Designing a nanobody against Arabidopsis BUB3.3

Acidic side chains hold water tightly, and a binder that covers them must make up for the water it displaces. This site on BUB3.3, a mitotic checkpoint protein from Arabidopsis thaliana, poses that problem on a surface made mostly of loops, where aspartates and glutamates lie among aromatic rings. Every structure and every verdict on binding here is computed, not measured.

The target sequence is: MSGDRLEFENPIEDAVSRLRFSPQSNNLLVASWDSYLRLYDVESSSLSLELNSQAALLDCCFENESTSFTSGSDGFIRRYDLNAGTVDTIGRHDDISTSIVYSYEKGEVISTGFDEKIKFWDTRQRESLVFSTDAGGAVGCVTVSGNNLVVCVDASMHIYDLRNLDEAFQSYASQVEVPIRCITSVPYSRGYAVGSVDGRVAVDFPNTSCSSEIKYSFRCHPKSRNGRLDGVCINAIEFSPCGSGTFVTGDNEGYVISWNAKSRRRLNELPRYSNSIASLAFDHTGELLAIASSHTYQDAKEKEEAPQVFIHRL

The starting nanobody is: QVQLQESGGGLVQPGGSLRLSCAASGGTFSSYAMSWVRQAPGEGREWVSSISWGGKLTFYADSVRGRFTIARDNVKNTLYLLMDSLKSDDTAVYYCAKHTYGVPWAQFDYWGQGTQVTVSS

Folding the sequences together gives this model.
């Protein structure tokens, strides 16, 4: 195992769903199925906050250094005051809410879920829900980049222009052609990298007018390496913020692998973690990688040893 | 304590139809993600279908897709499995099961007693 293991006042007792670094600091959010949202100051190696939220937390995001949000298995969207150490609900989906992101372009929280809705929340308003639209299916994962919101429904990316939400979304079929498990924006282009339930990564370029933006896909574990690793779900995919084209994948067999999207090369593989890799996050400088070694409930064959969070220095 | 009771099984000819029911009590059914799981003689348990607590998302095993329909009635606290175009390979004991956390891919924490479905000519 690589990196320094984080310690918590209340041990993590069930799956870690999402890790997020602050865009401005080395504060790390840890969302867990055990219902706790945890805030860890990685620079000082200290736990800042643990808040019980009474449902499995499935995703989290920062608005700023003092405010964060979660989505949960009960469909509630919760707001956390990180200074006061309090939590309240701002609204709800009509089924499981699987993803939550913050759009700095709109100044709004965006949540999605299995009720096939995309909901927009503005905490500056007395009634937080400001817009709701159809996702075109049950949303599995989401990313936001600039004025584009992308929600994944099965193998498709449904792309929304945040400036023109009254217009229908654009549907783009990903190269993986099986359900998309995770998505991230390519930081130096208009592309998206996706990881599939069957162990493939695709880099897709919806709406490209650039002839050099050529889509491609590959398997994280080639068949010649080990047939047992064929079809291993890719749970997490994240780009380094450095712009070098480096990104990392985390899978259900406990592998963290780095790649270069520009050269299409496999760069490095960390020593195997004891559980699946449930989440990955780069800090804002790209010097730190947070790694959740945790079951995900995506495969009955997963190990369910105690979930752990590691900080790996790059 | 959550209790689950299946009914509606029986003997049917190939190509026939059945509707299974699973009555839930002892909790808040509208917060449960539910599944049907079957076990043929001499076989392990095979997942058949799942439904989210809101009823918006359904999943099916490849062996039953297009023939079976999972449904729920959160007012009557009942889960259903509508089985059409039955084949001899569908012969099994059918169980309803509740998932933890209200999430249809999490572990099962409660099971029914099962109802027998037999497809034979």
């Amino acid at each position: 195992m690589s990196g320094d293991r984080l310690e918590f006042e209340n041990p993590i007792e069930d799956a870690v769903s999402r890790l997020r670094f602050s865009p401005q600091s080395n504060n790390l959010l840890v969302a867990s199925w055990d219902s706790y949202l945890r805030l860890y100051d990685v620079e000082s190696s200290s736990l800042s906050l643990e808040l019980n939220s009474q449902a499995a937390l499935l995703d989290c995001c920062f608005e700023n250094e003092s405010t964060s949000f979660t989505s949960g298995s009960d469909g509630f969207i919760r707001r956390y005051d990180l200074n006061a150490g309090t939590v309240d609900t701002i609204g709800r989906h009509d089924d499981i809410s699987t993803s939550i992101v913050y759009s700095y372009e709109k100044g709004e929280v965006i949540s999605t879920g299995f009720d096939e809705k995309i909901k927009f929340w503005d905490t500056r308003q007395r009634e937080s829900l400001v817009f709701s639209t159809d996702a075109g299916g049950a949303v599995g994962c989401v990313t936001v980049s600039g004025n584009n919101l992308v929600v994944c429904v099965d193998a498709s990316m449904h792309i929304y222009d945040l400036r023109n939400l009254d217009e229908a979304f654009q549907s783009y079929a990903s190269q993986v052609e099986v359900p998309i498990r995770c998505i991230t924006s390519v930081p130096y282009s208009r592309g998206y990298a996706v990881g599939s339930v069957d162990g493939r990564v695709a880099v897709d370029f919806p709406n490209t007018s650039c002839s050099s933006e050529i889509k491609y896909s590959f398997r994280c574990h080639p068949k010649s390496r080990n047939g047992r690793l064929d079809g291993v779900c890719i749970n997490a995919i994240e780009f380094s913020p450095c712009g070098s084209g480096t990104f990392v994948t985390g899978d259900n067999e406990g592998y963290v692998i780095s790649w270069n999207a520009k050269s299409r090369r496999r760069l490095n593989e960390l020593p195997r973690y004891s559980n699946s890799i449930a989440s990955l996050a780069f800090d804002h400088t790209g010097e730190l990688l947070a790694i959740a070694s945790s079951h995900t409930y995506q495969d009955a064959k997963e190990k369910e040893e105690a979930p752990q969070v590691f900080i790996h220095r790059l | 304590q959550v209790q689950l009771q299946e009914s509606g099984g029986g003997l049917v000819q190939p190509g026939g139809s059945l509707r299974l029911s699973c009555a839930a009590s002892g909790g808040t059914f509208s917060s449960y993600a539910m599944s049907w799981v079957r076990q043929a003689p001499g076989e392990g348990r095979e997942w058949v279908s799942s439904i989210s607590w809101g009823g918006k998302l359904t999943f099916y095993a490849d062996s039953v897709r297009g023939r079976f329909t999972i449904a729920r009635d959160n007012v009557k606290n009942t889960l259903y499995l509508l089985m059409d175009s039955l084949k001899s390979d569908d012969t099994a004991v059918y169980y309803c099961a509740k998932h933890t956390y209200g999430v249809p891919w999490a572990q099962f924490d409660y099971w029914g007693q099962g109802t027998q479905v037999t497809v034979s000519s």

Residues are numbered sequentially along each chain, not by an antibody scheme. The nanobody's CDR2 loop gathers around target Asp95, while CDR3 reaches target Trp33 and Tyr297. Each mutant is made from and compared with the working design, meaning the best so far.

We begin with Lys56Asn in CDR2. The lysine rests against target Asp115, and its backbone hydrogen-bonds to target Asp95. The mutant complex is predicted to be about as tight as the starting one, so lysine stays. Asparagine keeps the backbone bond but leaves Asp115, which suggests that this side-chain contact contributes little.

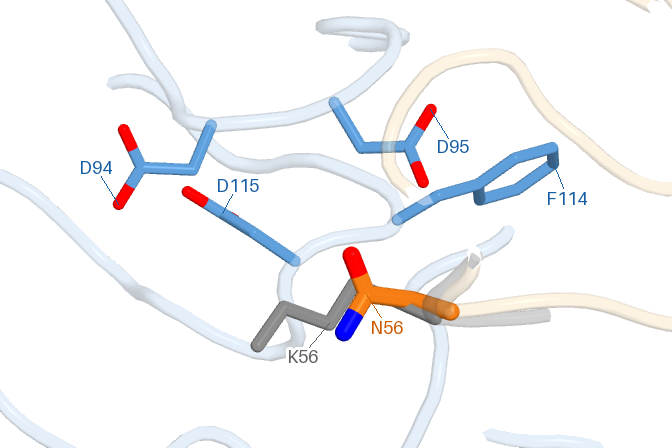
Lys56Asn, with the old side chain in gray, the new one in orange, and target Asp94, Asp95, Phe114 and Asp115 in blue. The close-ups each come from a single predicted structure, whose polar contacts are dashed; the text counts only contacts that most of the models share.

Gly54Thr replaces a CDR2 glycine whose backbone also bonds to target Asp95. Judged against the working design, this mutant's computed hold is far looser. No reliable bound structure emerges, so we can only guess that threonine's branched side chain fits poorly here.

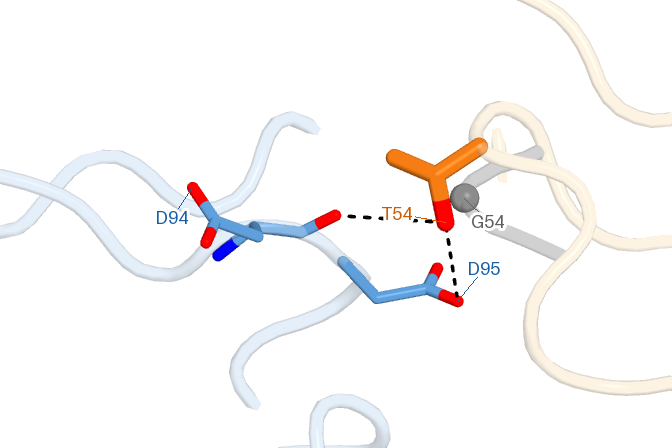
Gly54Thr beside target Asp94 and Asp95.

Gly55Arg changes the neighboring glycine, another backbone partner of target Asp95. With this replacement, predicted binding suffers. The mutant's placement is too uncertain to read contacts from, but the loop may need glycine's flexibility more than an added positive charge.

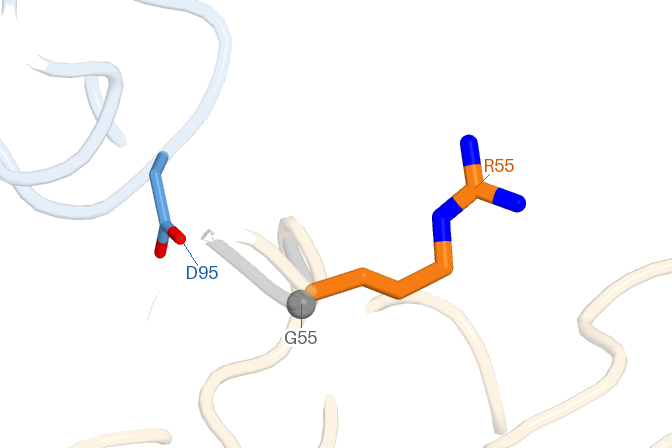
Gly55Arg beside target Asp95.

Gly54Ser returns to position 54 and its backbone bond to target Asp95. The modelled grip is tighter than before, and this mutant becomes the working design. Serine keeps that bond, packs against Asp95 and adds a hydrogen bond from its hydroxyl. Binder Trp53 also gains a bond to Asp95 as Gly55 loses one, and binder Phe59 meets target Phe114. Serine probably suits this spot because it offers a hydroxyl without threonine's extra methyl group.

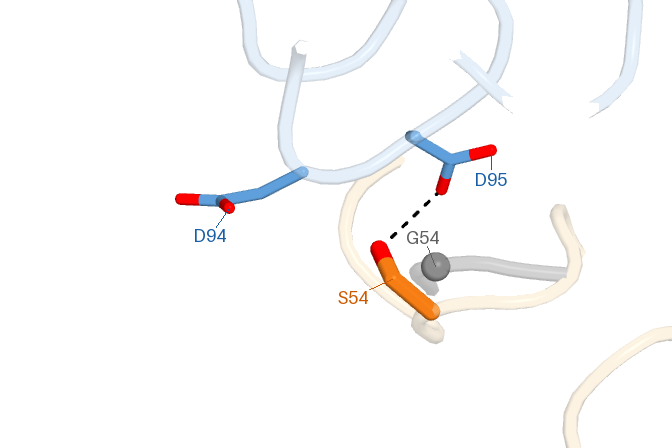
Gly54Ser beside target Asp94 and Asp95.

Tyr101Val takes us to CDR3. The tyrosine lies against target Asp14, Trp33 and Ala56, bonding to Asp14 through its hydroxyl and to target Ser73 through its backbone. We would expect binding far weaker than the working design's. There is no dependable structure to inspect, but valine presumably can replace neither the ring's broad surface nor its hydroxyl.

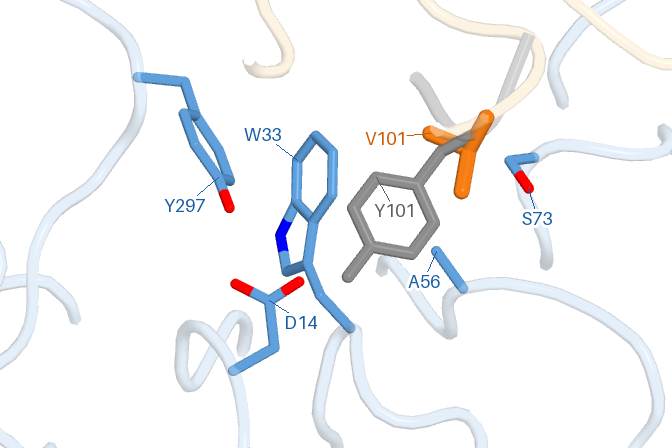
Tyr101Val among target Asp14, Trp33, Ala56, Ser73 and Tyr297.

Leu57Arg alters a CDR2 leucine that touches target Phe114, Glu116 and Ala138. The complex is predicted to be looser than with the working design. Yet arginine forms a salt bridge with Glu116 and a hydrogen bond to the Phe114 backbone. Meanwhile, binder Trp53 loses its bond to target Asp95 and its contact with target Ile96, so fitting the long side chain may cost more than the new bonds return.

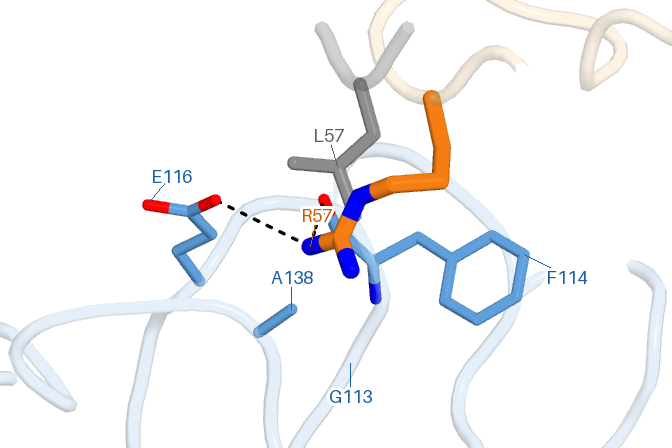
Leu57Arg with target Gly113, Phe114, Glu116 and Ala138.

Gly102Ser adds a side chain where CDR3 only grazes target Ile96. Compared with the working design, the predicted hold is much looser. No trustworthy binding geometry is available to explain this, though the loop may lack room or need a backbone shape that favors glycine.

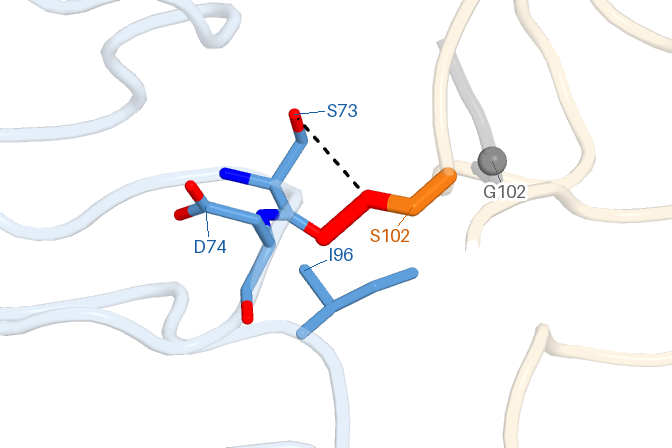
Gly102Ser near target Ser73, Asp74 and Ile96.

Leu57Val shortens the leucine lying against target Phe114, Glu116 and Ala138. Here computed binding improves greatly, and valine joins Ser54 in the working design. It retains Phe114 and Ala138 but no longer reaches Glu116, and binder Val103 leaves target Ile96. These contacts do not explain so large a gain. Since both leucine and arginine reach Glu116, a compact side chain may simply crowd this patch less.

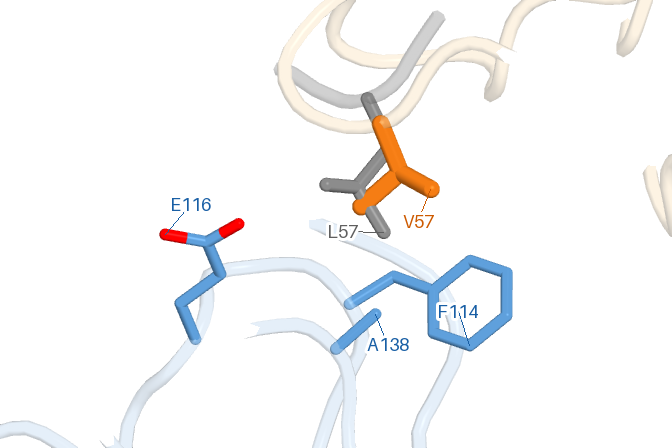
Leu57Val with target Phe114, Glu116 and Ala138.

Thr100Arg changes a CDR3 threonine that has no lasting contact with the target. The predicted grip is about the same as before, so threonine stays. Arginine packs against target Tyr297, hydrogen-bonds to it and forms a salt bridge with target Glu304. The cost of ordering and dehydrating the side chain may cancel these gains.

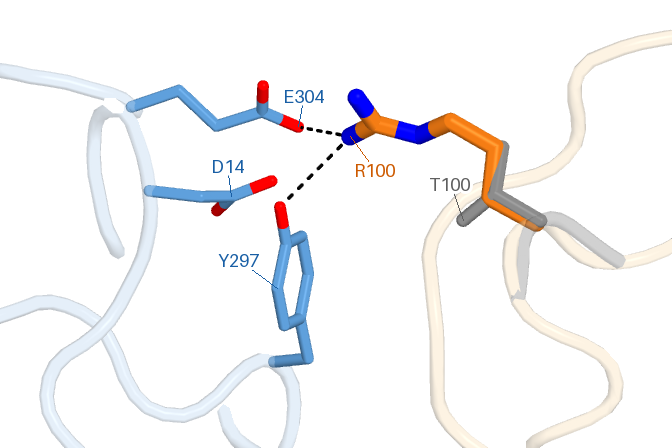
Thr100Arg with target Asp14, Tyr297 and Glu304.

Thr100Asp puts a negative charge in place of the same unengaged threonine. Binding is expected to be far weaker than the working design's. Aspartate finds no steady partner either, and binder Val57 loses contact with target Ala138. Repulsion from the acidic surface is a plausible cause, because charges interact without touching.

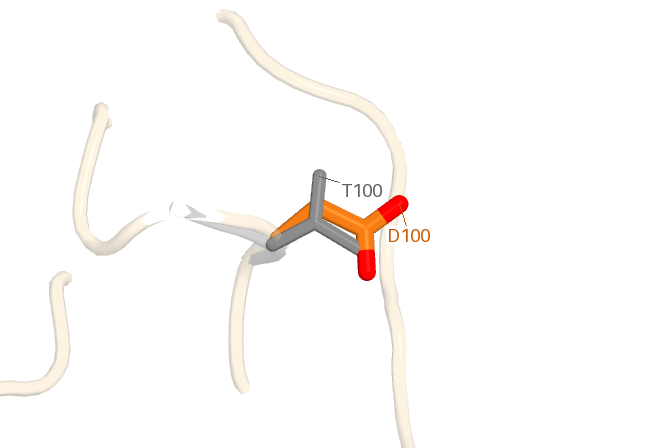
Thr100Asp, with no target residue close enough to be drawn.

Thr100Lys exchanges that threonine, still without a partner, for a flexible, positively charged side chain. The modelled complex is slightly tighter, and lysine is carried forward. It only brushes target Asp14. General attraction to the acidic site may account for the small gain, perhaps without the cost that arginine pays to settle into fixed contacts.

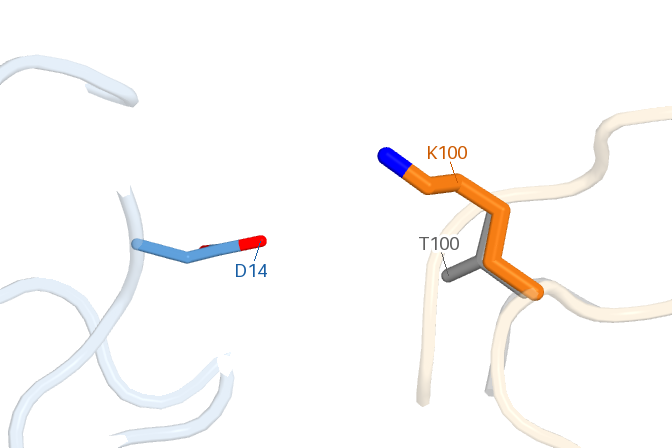
Thr100Lys near target Asp14.

Lys100Asn swaps this lysine, with its glancing contact to target Asp14, for a neutral amide. Against the updated working design, the computed hold is looser. Asparagine makes no persistent contact, and packing shifts elsewhere, with binder Pro104 moving from target Phe114 to Ile96. The result fits a preference for positive charge at this position.

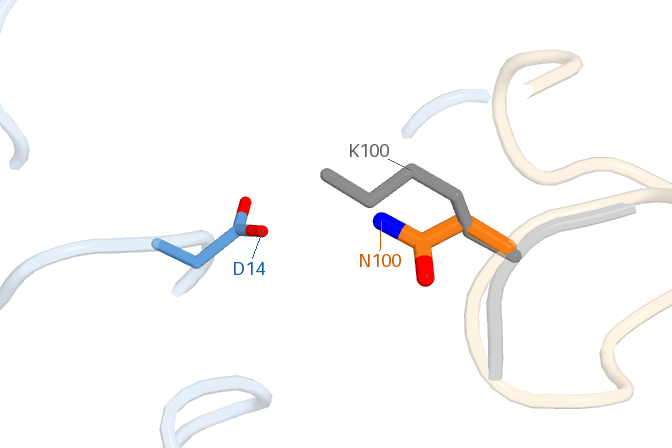
Lys100Asn near target Asp14.

Trp53Tyr changes a CDR2 tryptophan that spreads across target Asp74, Asp94, Asp95 and Ile96 and bonds to the backbone of target Ser73. Predicted binding suffers, so tryptophan stays. Tyrosine bonds to the backbones of Ser73, Asp74 and Ile96, but loses the Asp94 contact and the bond from its own backbone to Asp95. The larger ring's fit may matter more than additional hydrogen bonds.

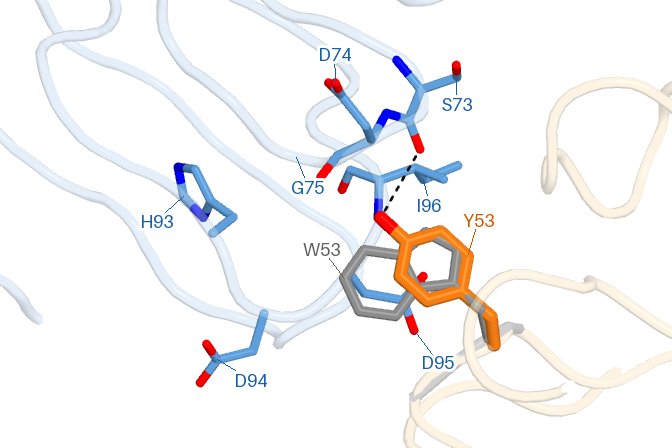
Trp53Tyr among target Ser73, Asp74, Asp94, Asp95 and Ile96.

Trp53Arg puts a positive charge where that tryptophan covers the three aspartates and Ile96. The modelled grip is looser than before, and tryptophan is again retained. Arginine bonds to the backbones of target Ser73 and Asp74, but no longer packs against Asp94, Asp95 or Ile96, and it approaches target Arg92. Lost packing and repulsion between like charges probably both contribute.

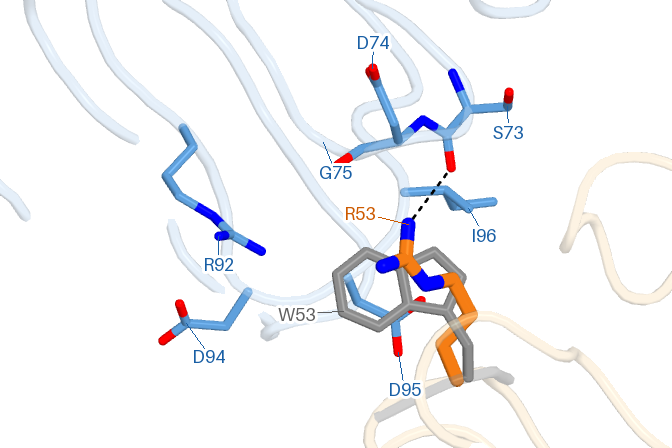
Trp53Arg among target Ser73, Asp74, Arg92, Asp94, Asp95 and Ile96.

The best design in the series carries Gly54Ser, Leu57Val and Thr100Lys. It is predicted to bind far better than the starting nanobody, and its interface is modelled with confidence.

Its sequence is: QVQLQESGGGLVQPGGSLRLSCAASGGTFSSYAMSWVRQAPGEGREWVSSISWSGKVTFYADSVRGRFTIARDNVKNTLYLLMDSLKSDDTAVYYCAKHKYGVPWAQFDYWGQGTQVTVSS

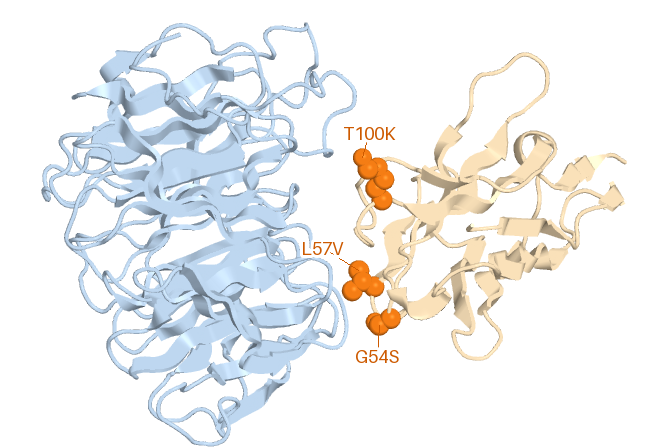
The whole final complex, with the target in pale blue, the binder in pale orange and the side chains that differ from the start as orange spheres.

Against this target, the predictions favor a CDR2 that surrounds target Asp95 with hydrogen bonds from Ser52, Ser54 and the Trp53 backbone. They favor tryptophan's broad ring at binder position 53 and a compact, nonpolar valine at 57, against target Phe114 and Ala138. In CDR3, they favor tyrosine at 101, spanning target Asp14 and Trp33, and, slightly, lysine at 100. Binder Trp105 lies against the target's aromatic rings and Gln107 bonds to target Glu304, though neither is varied here.

The same predictions argue against threonine at binder position 54, arginine at 53, 55 or 57, serine in place of Gly102, and negative charge at 100. Acidic as this site is, they suggest that added positive charge helps only where it leaves the fit of the loops intact.